# Shaping a nanobody against a MerR family regulator

The target, a MerR family transcriptional regulator from Gammaproteobacteria (possibly one domain of it): MAVTGMIFDETAEITVVELCAACSVDQQMIKDLIAEGILELIDNGGEKTRLPYSSVRRTHTVVHLQRDLGVNLAGAALALELLERIEHLRARLRQR

The starting binder, a nanobody: QVQLVESGGGLVQAGGSLRLSCAASGSTSGIYLMGWYRQAPGKQRELVAAISSNGFIKYADSVKGRFTLSRDNAKNTVYLQMNSLKPEDTAVYYCNVEGPGDYWGQGTQVTVSS

This is the structural model for those sequences.
Amino acid sequence: MAVTGMIFDETAEITVVELCAACSVDQQMIKDLIAEGILELIDNGGEKTRLPYSSVRRTHTVVHLQRDLGVNLAGAALALELLERIEHLRARLRQR
Amino acid sequence: QVQLVESGGGLVQAGGSLRLSCAASGSTSGIYLMGWYRQAPGKQRELVAAISSNGFIKYADSVKGRFTLSRDNAKNTVYLQMNSLKPEDTAVYYCNVEGPGDYWGQGTQVTVSS
Repeated sequence: MAVTGMIFDETAEITVVELCAACSVDQQMIKDLIAEGILELIDNGGEKTRLPYSSVRRTHTVVHLQRDLGVNLAGAALALELLERIEHLRARLRQR
Repeated sequence: QVQLVESGGGLVQAGGSLRLSCAASGSTSGIYLMGWYRQAPGKQRELVAAISSNGFIKYADSVKGRFTLSRDNAKNTVYLQMNSLKPEDTAVYYCNVEGPGDYWGQGTQVTVSS
């Protein structure tokens, strides 16, 4: 039943305003996450106000890293990269 | 581990209603997001509705005004009330829970006949 190994392709989007509401953060936090490369606005040739819905998980993770470990955003970006690499490696191990 | 129990799918005529439920049990502390996705044959999975731990609800544009997501915090259960169903709502509906891990239900078929 390890559903985390099953990939469901998500194309959902979320606005900056909605992301702030979902994660209880202000827009400045979202701007800082974008500047650090942790989040990325969707470029569709129009307004740059939407992000992939997966941004909820990333934003939530950064908030918890800062709260729990006191890392700055550069540290949070590194931690996210490492966590994603761990997930990738774990997925490879389950294929064996 | 989080276990998910989905119920409420089935066959319904266009214009009808269904109510889906998804109960989370096990290690439920730290759950910050619960909701529903759906996948129709030949299409990509799409978000239907999700509720965050602080109560914010996001709906897909295609279901706004017709679907209502609600949560019973005491039971760690979310309900999706689907009204005014259309044939294009036909899909497998998956419960999703995010917390320390990412968990998905087995899916429940919703079929809306014209």

Residues are numbered sequentially along each chain, not by an antibody scheme. All structures and effects on binding here are computed predictions, not measurements.

The nanobody starts with its CDR1 loop against the target's helical residues Tyr53, Arg57 and His60. CDR2 lies along target residues Glu13 to Ser24, and the framework meets the target's loop at Phe8, Glu10 and Ala12. Every mutation is in the binder, and every mutant is compared with the parent sequence, the best design up to that point.

## CDR1 and CDR3

What happens with Y32F in CDR1 together with D102R in CDR3?

Result: Predicted binding is improved, and both mutations are kept. Phe32 rests on the target's Arg57 and His60 as tyrosine did. Asp102 had no steady partner, whereas Arg102 forms a salt bridge with the target's Asp9. A positive charge plausibly suits that acidic loop, but other contacts also rearrange, and neither mutation is tested alone.

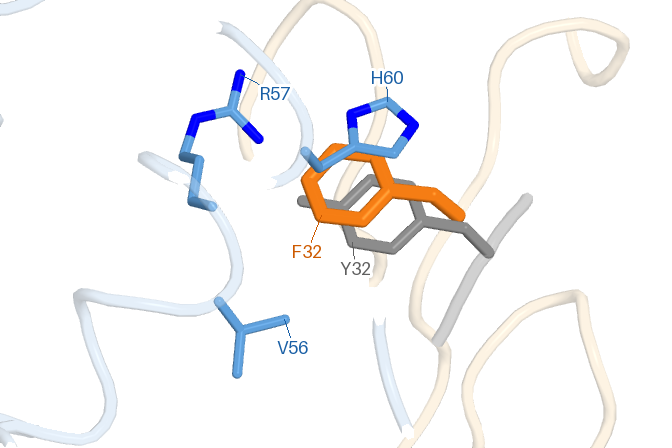
Y32F near target Val56, Arg57 and His60, with the old side chain gray, the new one orange and target residues blue. Throughout, dashed lines are the polar contacts of just the one model drawn; the text goes by what most predictions agree on, which may be fewer bonds.

How does G101L in CDR3 fare?

Result: The calculation favors it, and it joins the parent sequence. Glycine only grazed the target's Arg57, while leucine packs against its Arg90. Arginine's hydrocarbon stem can support a nonpolar neighbor, which may outweigh the hydrogen bond lost between binder Gly99 and Arg57.

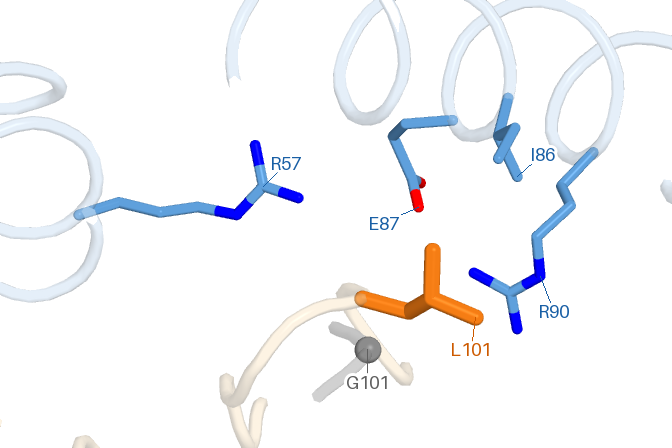
G101L with target Arg57, Ile86, Glu87 and Arg90.

What does R102Q do in the same loop?

Result: The predicted effect is negative. In this parent, Arg102 pairs with the target's Glu10 and packs on its Arg57 and Glu87. Glutamine keeps the backbone hydrogen bonds to Glu87 and Arg90 but loses those side-chain contacts, suggesting that arginine's reach or charge matters.

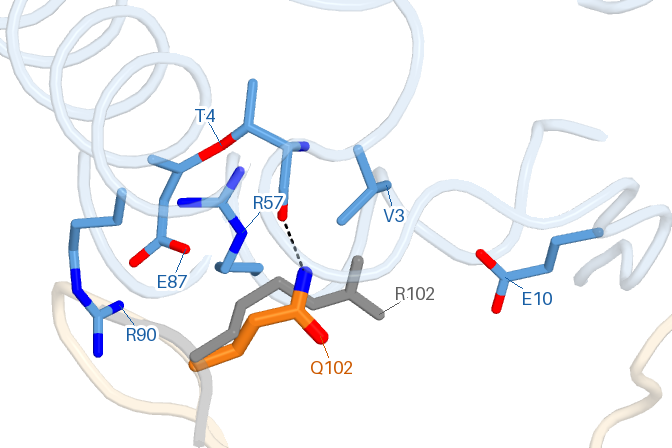
R102Q with target Glu10, Arg57, Glu87 and Arg90.

## CDR2 and its neighboring loops

What follows from F32N in CDR1, K58T in CDR2, and P100Y and L101K in CDR3?

Result: The mutant is strongly disfavored by the calculation, with no reliable placement on the target. It gives up the nonpolar side chains at 32 and 101 and the lysine that pairs with target Glu18, while enlarging a proline that made little contact. The blame cannot be divided.

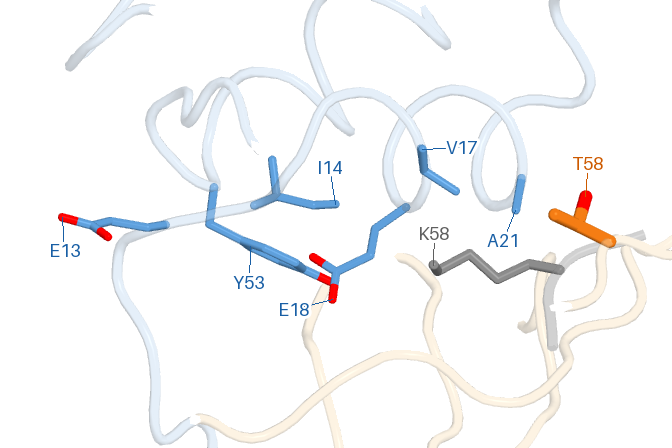
K58T with target Glu13, Ile14, Glu18 and Tyr53.

What about K58I alone?

Result: Predicted binding is essentially unchanged, so the parent sequence stays. Lys58 hydrogen-bonds to the target's Glu13 backbone, pairs with Glu18 and packs on Tyr53. Isoleucine drops the polar links but packs on Ile14 and Tyr53, apparently an even trade.

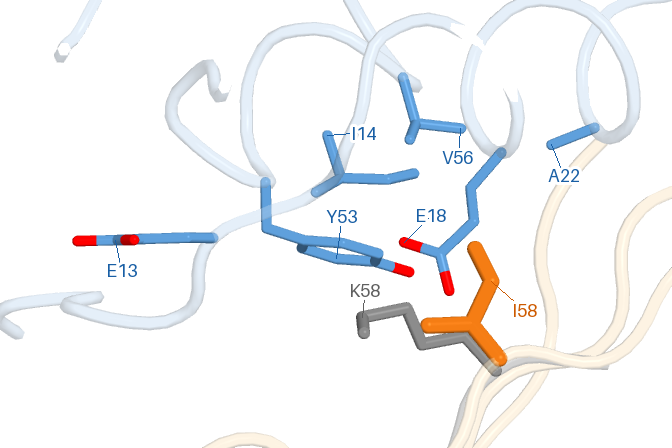
K58I with target Glu13, Ile14, Glu18 and Tyr53.

And K58Q?

Result: This is expected to hurt badly, and the binder has no dependable pose. Losing the salt bridge cannot be the whole explanation, since isoleucine lacks it too. Glutamine may offer neither lysine's charge nor enough nonpolar surface to compensate.

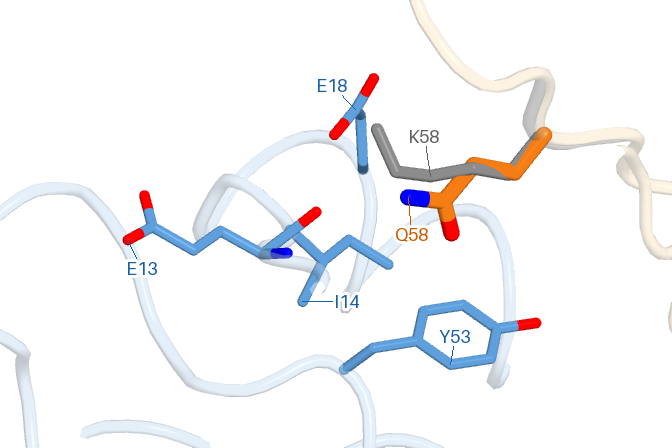
K58Q superposed on the parent's pose, with target Glu13, Ile14, Glu18 and Tyr53.

How do N54G and K58I in CDR2 combine with E98G and P100F in CDR3?

Result: The modelled interface deteriorates sharply, and the binder sits differently. Asn54's hydrogen bonds to target Ala21, Ala22 and Ser24 vanish. Ile58 now meets target Val17, Glu18 and Ala21, Gly98 brushes Tyr53, and Phe100 lies on Arg57 and His60. Since K58I alone is neutral, the other mutations or their combination are probably responsible.

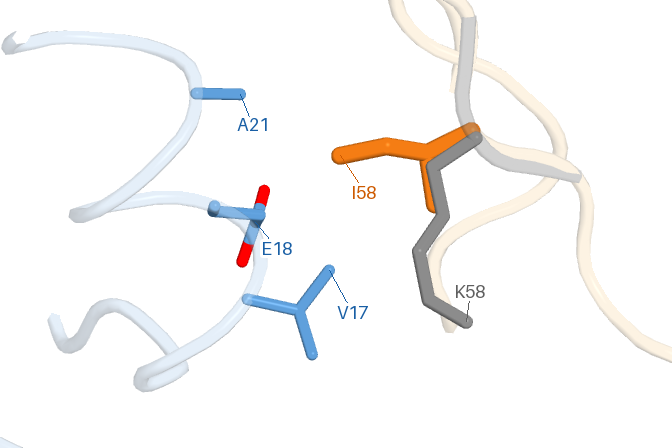
K58I with target Val17, Glu18 and Ala21, the parent superposed on the mutant's pose.

What comes of F32V in CDR1, S52A and F56L in CDR2, and R102K in CDR3?

Result: Predicted binding is greatly reduced, and no convincing complex emerges. The substitutions look mild, but they remove Ser52's hydrogen bond to the target's Ala22 backbone and two packing rings, including that of Phe56 on target Glu18, Ala21 and Ala22. Such losses may add up.

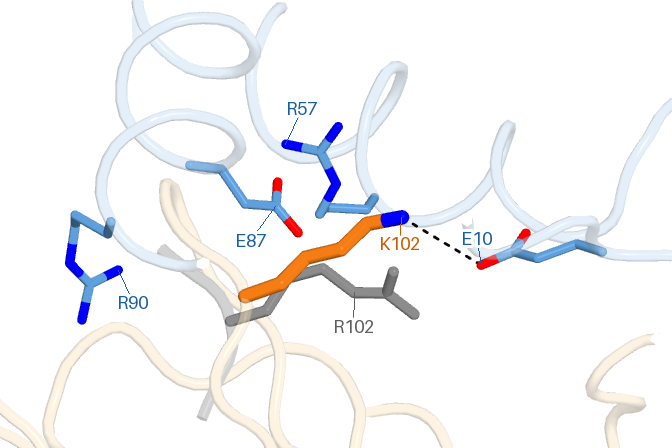
R102K with target Glu10, Arg57, Glu87 and Arg90.

## The loops facing the target's helices

What is the effect of T28I and G30S in CDR1 with E98D and P100F in CDR3?

Result: The modelled interface improves, and all four mutations are carried forward. Proline only skimmed target Arg57 and Leu83, but Phe100 packs against Thr61, His64, Leu65 and Leu83, a largely nonpolar patch suited to a ring. The pose shifts, bringing binder Phe32 onto Thr61 and His64. Asp98 sits more closely on target Arg57 than glutamate did, Ser30 grazes His64, and Ile28 has no steady partner. Phe100 is a likely contributor, though it is not isolated here and did not rescue the earlier mutant containing it.

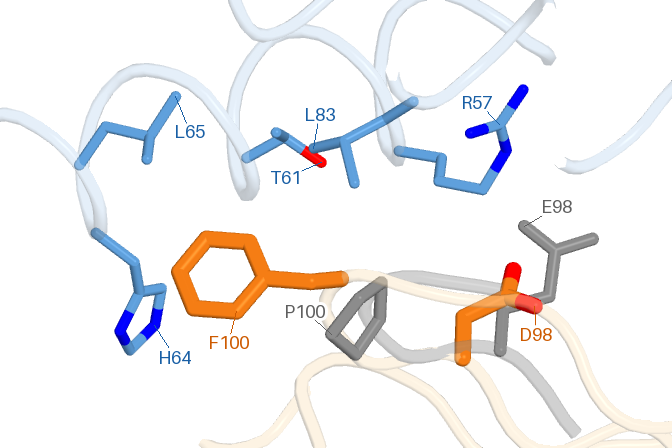
P100F and E98D with target Arg57, Thr61, His64, Leu65 and Leu83.

What if S30D in CDR1 accompanies S52A, N54W and F56L in CDR2?

Result: The predicted effect is strongly negative, leaving the binder's position uncertain. The mutant removes the side chains that hydrogen-bond to target Ala21, Ala22 and Ser24, and shrinks the ring beside them. That could undo CDR2's hold, though the new charge at 30 may also contribute.

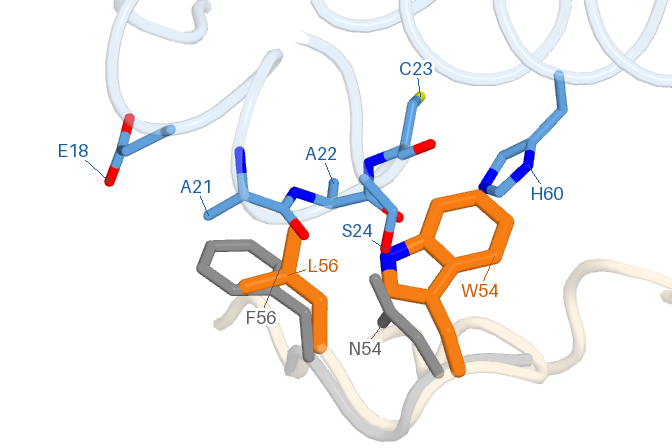
N54W and F56L superposed on the parent's pose, with target Glu18, Ala21, Ala22 and Ser24.

How does the CDR2 mutation S52Y fare by itself?

Result: It is disfavored by the calculation. Tyrosine replaces serine's hydrogen bond to the target's Ala22 backbone with one to Tyr53, and packs on Ala22, Tyr53 and Val56. However, the pose shifts and binder Phe32 leaves target Thr61 and His64. Local gains from a bulky residue seem to cost a better fit elsewhere.

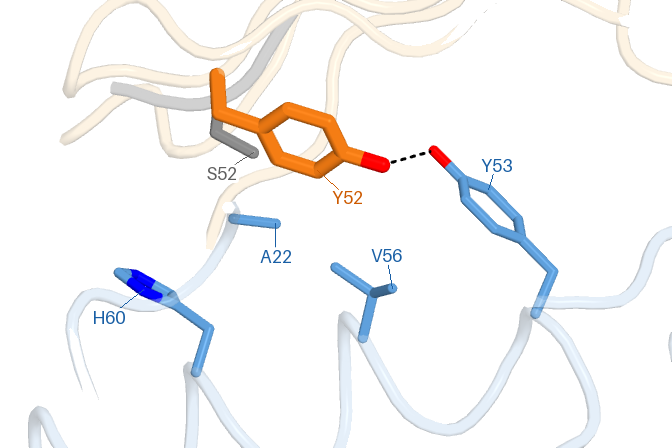
S52Y with target Ala22, Tyr53, Val56 and His60.

What happens with S30Q in CDR1, F56L in CDR2, and F100P and R102K in CDR3?

Result: Predicted binding falls steeply. Gln30 gains packing on target His64, and Pro100 a backbone hydrogen bond to Arg57. But proline keeps only Leu83 from the patch that phenylalanine covered, Leu56 misses target Glu18, and Lys102 lacks the backbone bond to Arg90. Reduced packing is a plausible cause, with no single mutation isolated.

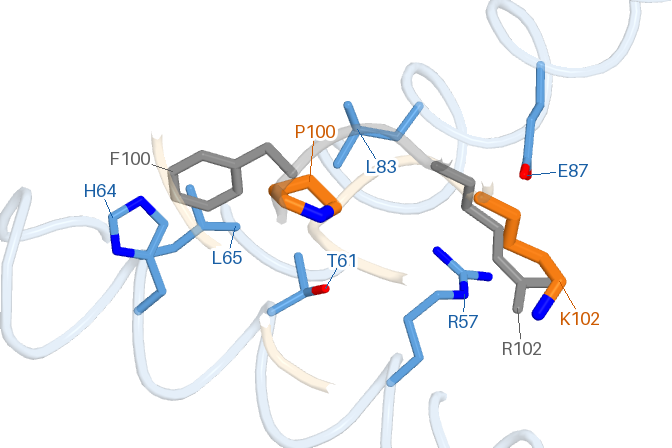
R102K and F100P with target Arg57, Thr61, His64, Leu65, Leu83 and Glu87.

What does D98Y do in CDR3?

Result: The calculation strongly disfavors it and finds no trustworthy pose. Asp98 lies against the target's positively charged Arg57. A large neutral ring may crowd that spot while removing a complementary charge.

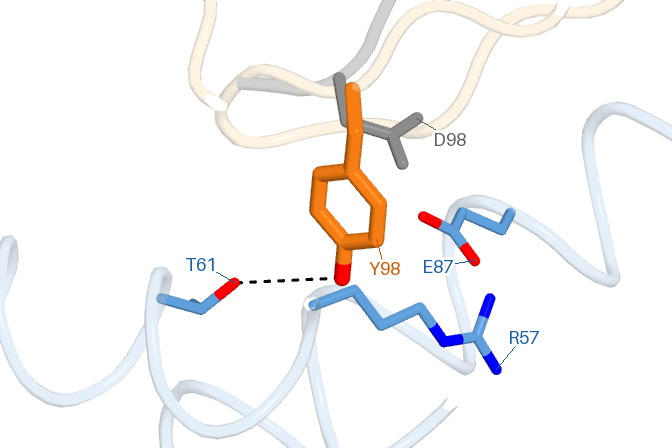
D98Y with target Arg57, Thr61 and Glu87.

How about F32Q in CDR1, N54Q and F56N in CDR2, and D98E in CDR3?

Result: These are expected to hurt severely, and the binder's placement becomes unreliable. Polar amides replace the rings on target His60 and Ala22, while the residues facing Ser24 and Arg57 grow longer. Either poorer packing or altered spacing could be responsible.

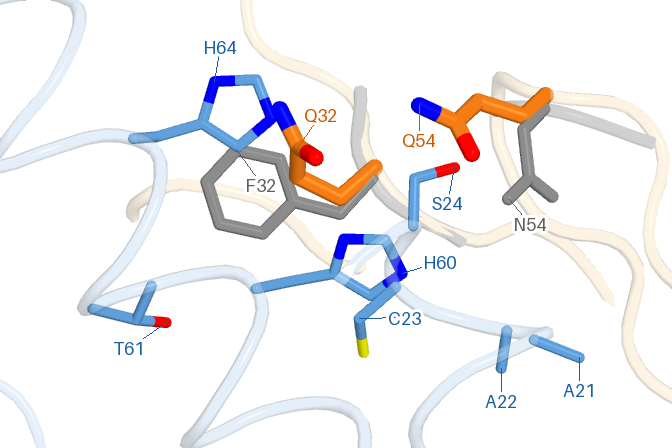
F32Q and N54Q superposed on the parent's pose, with target Ala21, Ala22, Ser24, His60, Thr61 and His64.

What is the effect of R102P in CDR3?

Result: Predicted binding is reduced. In this parent, Arg102 has no salt bridge and sits near the like-charged target Arg57, yet it packs on Arg57 and Glu87 and makes backbone hydrogen bonds to Glu87 and Arg90. Proline packs on target Met6 and Glu87 but loses those bonds, perhaps because it constrains the loop and lacks a backbone NH.

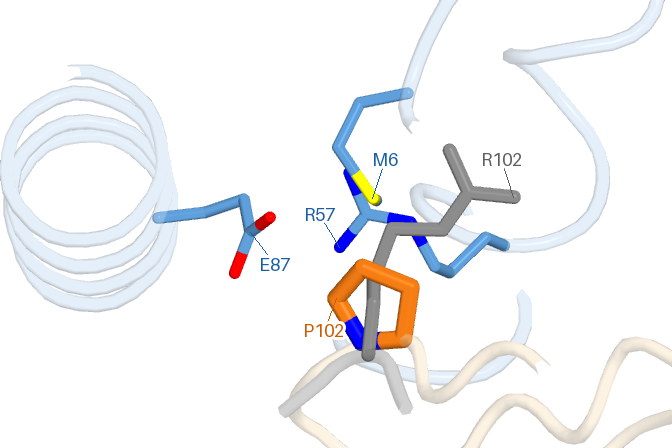
R102P with target Met6, Arg57 and Glu87.

## Surfaces of CDR1 and CDR2

What does S30Y do in CDR1?

Result: It is expected to help and enters the parent sequence. Serine only brushed target His64, whereas tyrosine reaches Asp68 and packs there, probably extending the covered surface. The binder's Val2 and Leu4 also gain contact with the target's Ala2, an indirect change that the local contacts do not explain.

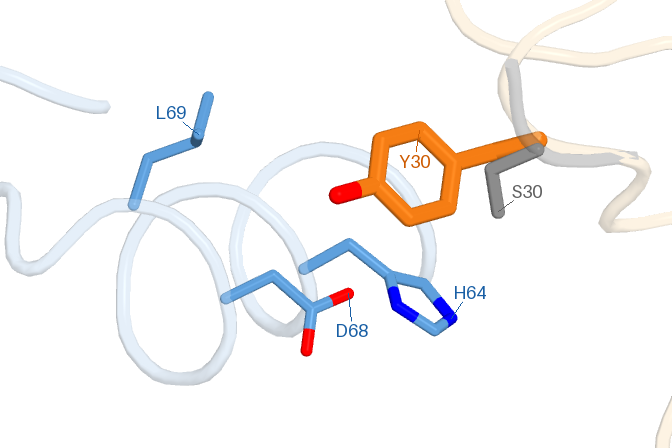
S30Y with target His64, Asp68 and Leu69.

How do F32S in CDR1 and A50I in CDR2 fare together?

Result: The modelled interface deteriorates greatly. Ile50 packs on target Tyr53, which alanine hardly reached, but Ser32 keeps only His60, losing Thr61 and His64. The contacts with target Ala2 also disappear, and new polar links to Asp9 do not compensate. The missing ring is a suspect, as is crowding by isoleucine.

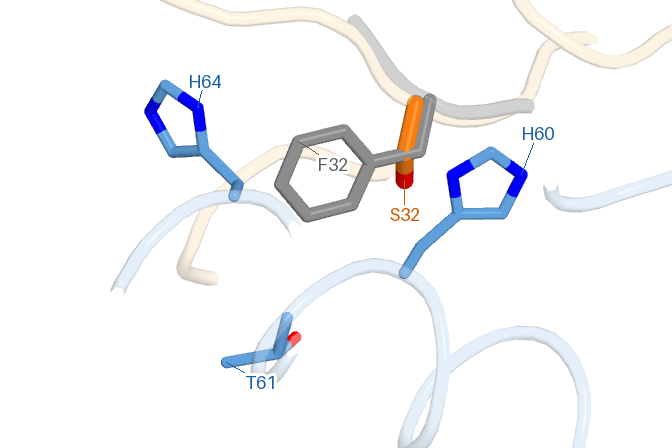
F32S with target His60, Thr61 and His64.

What about N54I in CDR2?

Result: The predicted effect is large and negative. Asparagine hydrogen-bonds to target Ser24 and the backbone of Ala21 and Ala22. Isoleucine, similar in size but nonpolar, merely packs on Ser24, and the contacts with target Ala2 are lost. This spot appears to need hydrogen bonding.

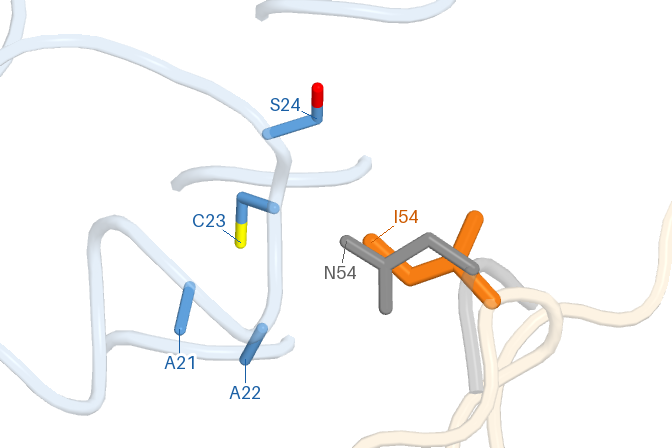
N54I with target Ala21, Ala22, Cys23 and Ser24.

## The whole interface

The best design carries T28I, G30Y, Y32F, E98D, P100F, G101L and D102R. Its modelled interface is confident, and the calculation favors it far above the start.

Its sequence: QVQLVESGGGLVQAGGSLRLSCAASGSISYIFLMGWYRQAPGKQRELVAAISSNGFIKYADSVKGRFTLSRDNAKNTVYLQMNSLKPEDTAVYYCNVDGFLRYWGQGTQVTVSS

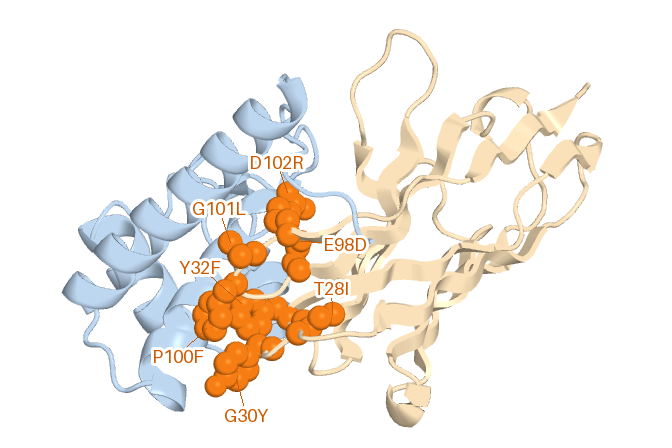
The final complex, with the target pale blue, the binder pale orange and side chains that differ from the start as orange spheres.

The predictions favor broad packing on the target's helices. That means rings at binder positions 32 and 100 over target His60, Thr61, His64, Leu65 and Leu83, tyrosine at 30 against Asp68, and leucine at 101 beside Ile86 and Arg90. Near target Arg57, they favor a small acidic residue at 98 and arginine at 102. Phe32, Asp98 and Phe100 arrived with other mutations, so their individual value is less certain.

Around target Ala21 to Ser24, they favor keeping the binder's compact hydrogen-bonding Ser52 and Asn54, with Phe56 packed alongside. Position 58 accepts lysine or isoleucine against target Tyr53. The unchanged framework covers the target's N-terminal loop.

The predictions argue against bulky rings at 52 or 98, a nonpolar residue at 54, glutamine at 58, and glutamine or proline at 102. Every combination that removed the ring at 32, 56 or 100 also fared much worse.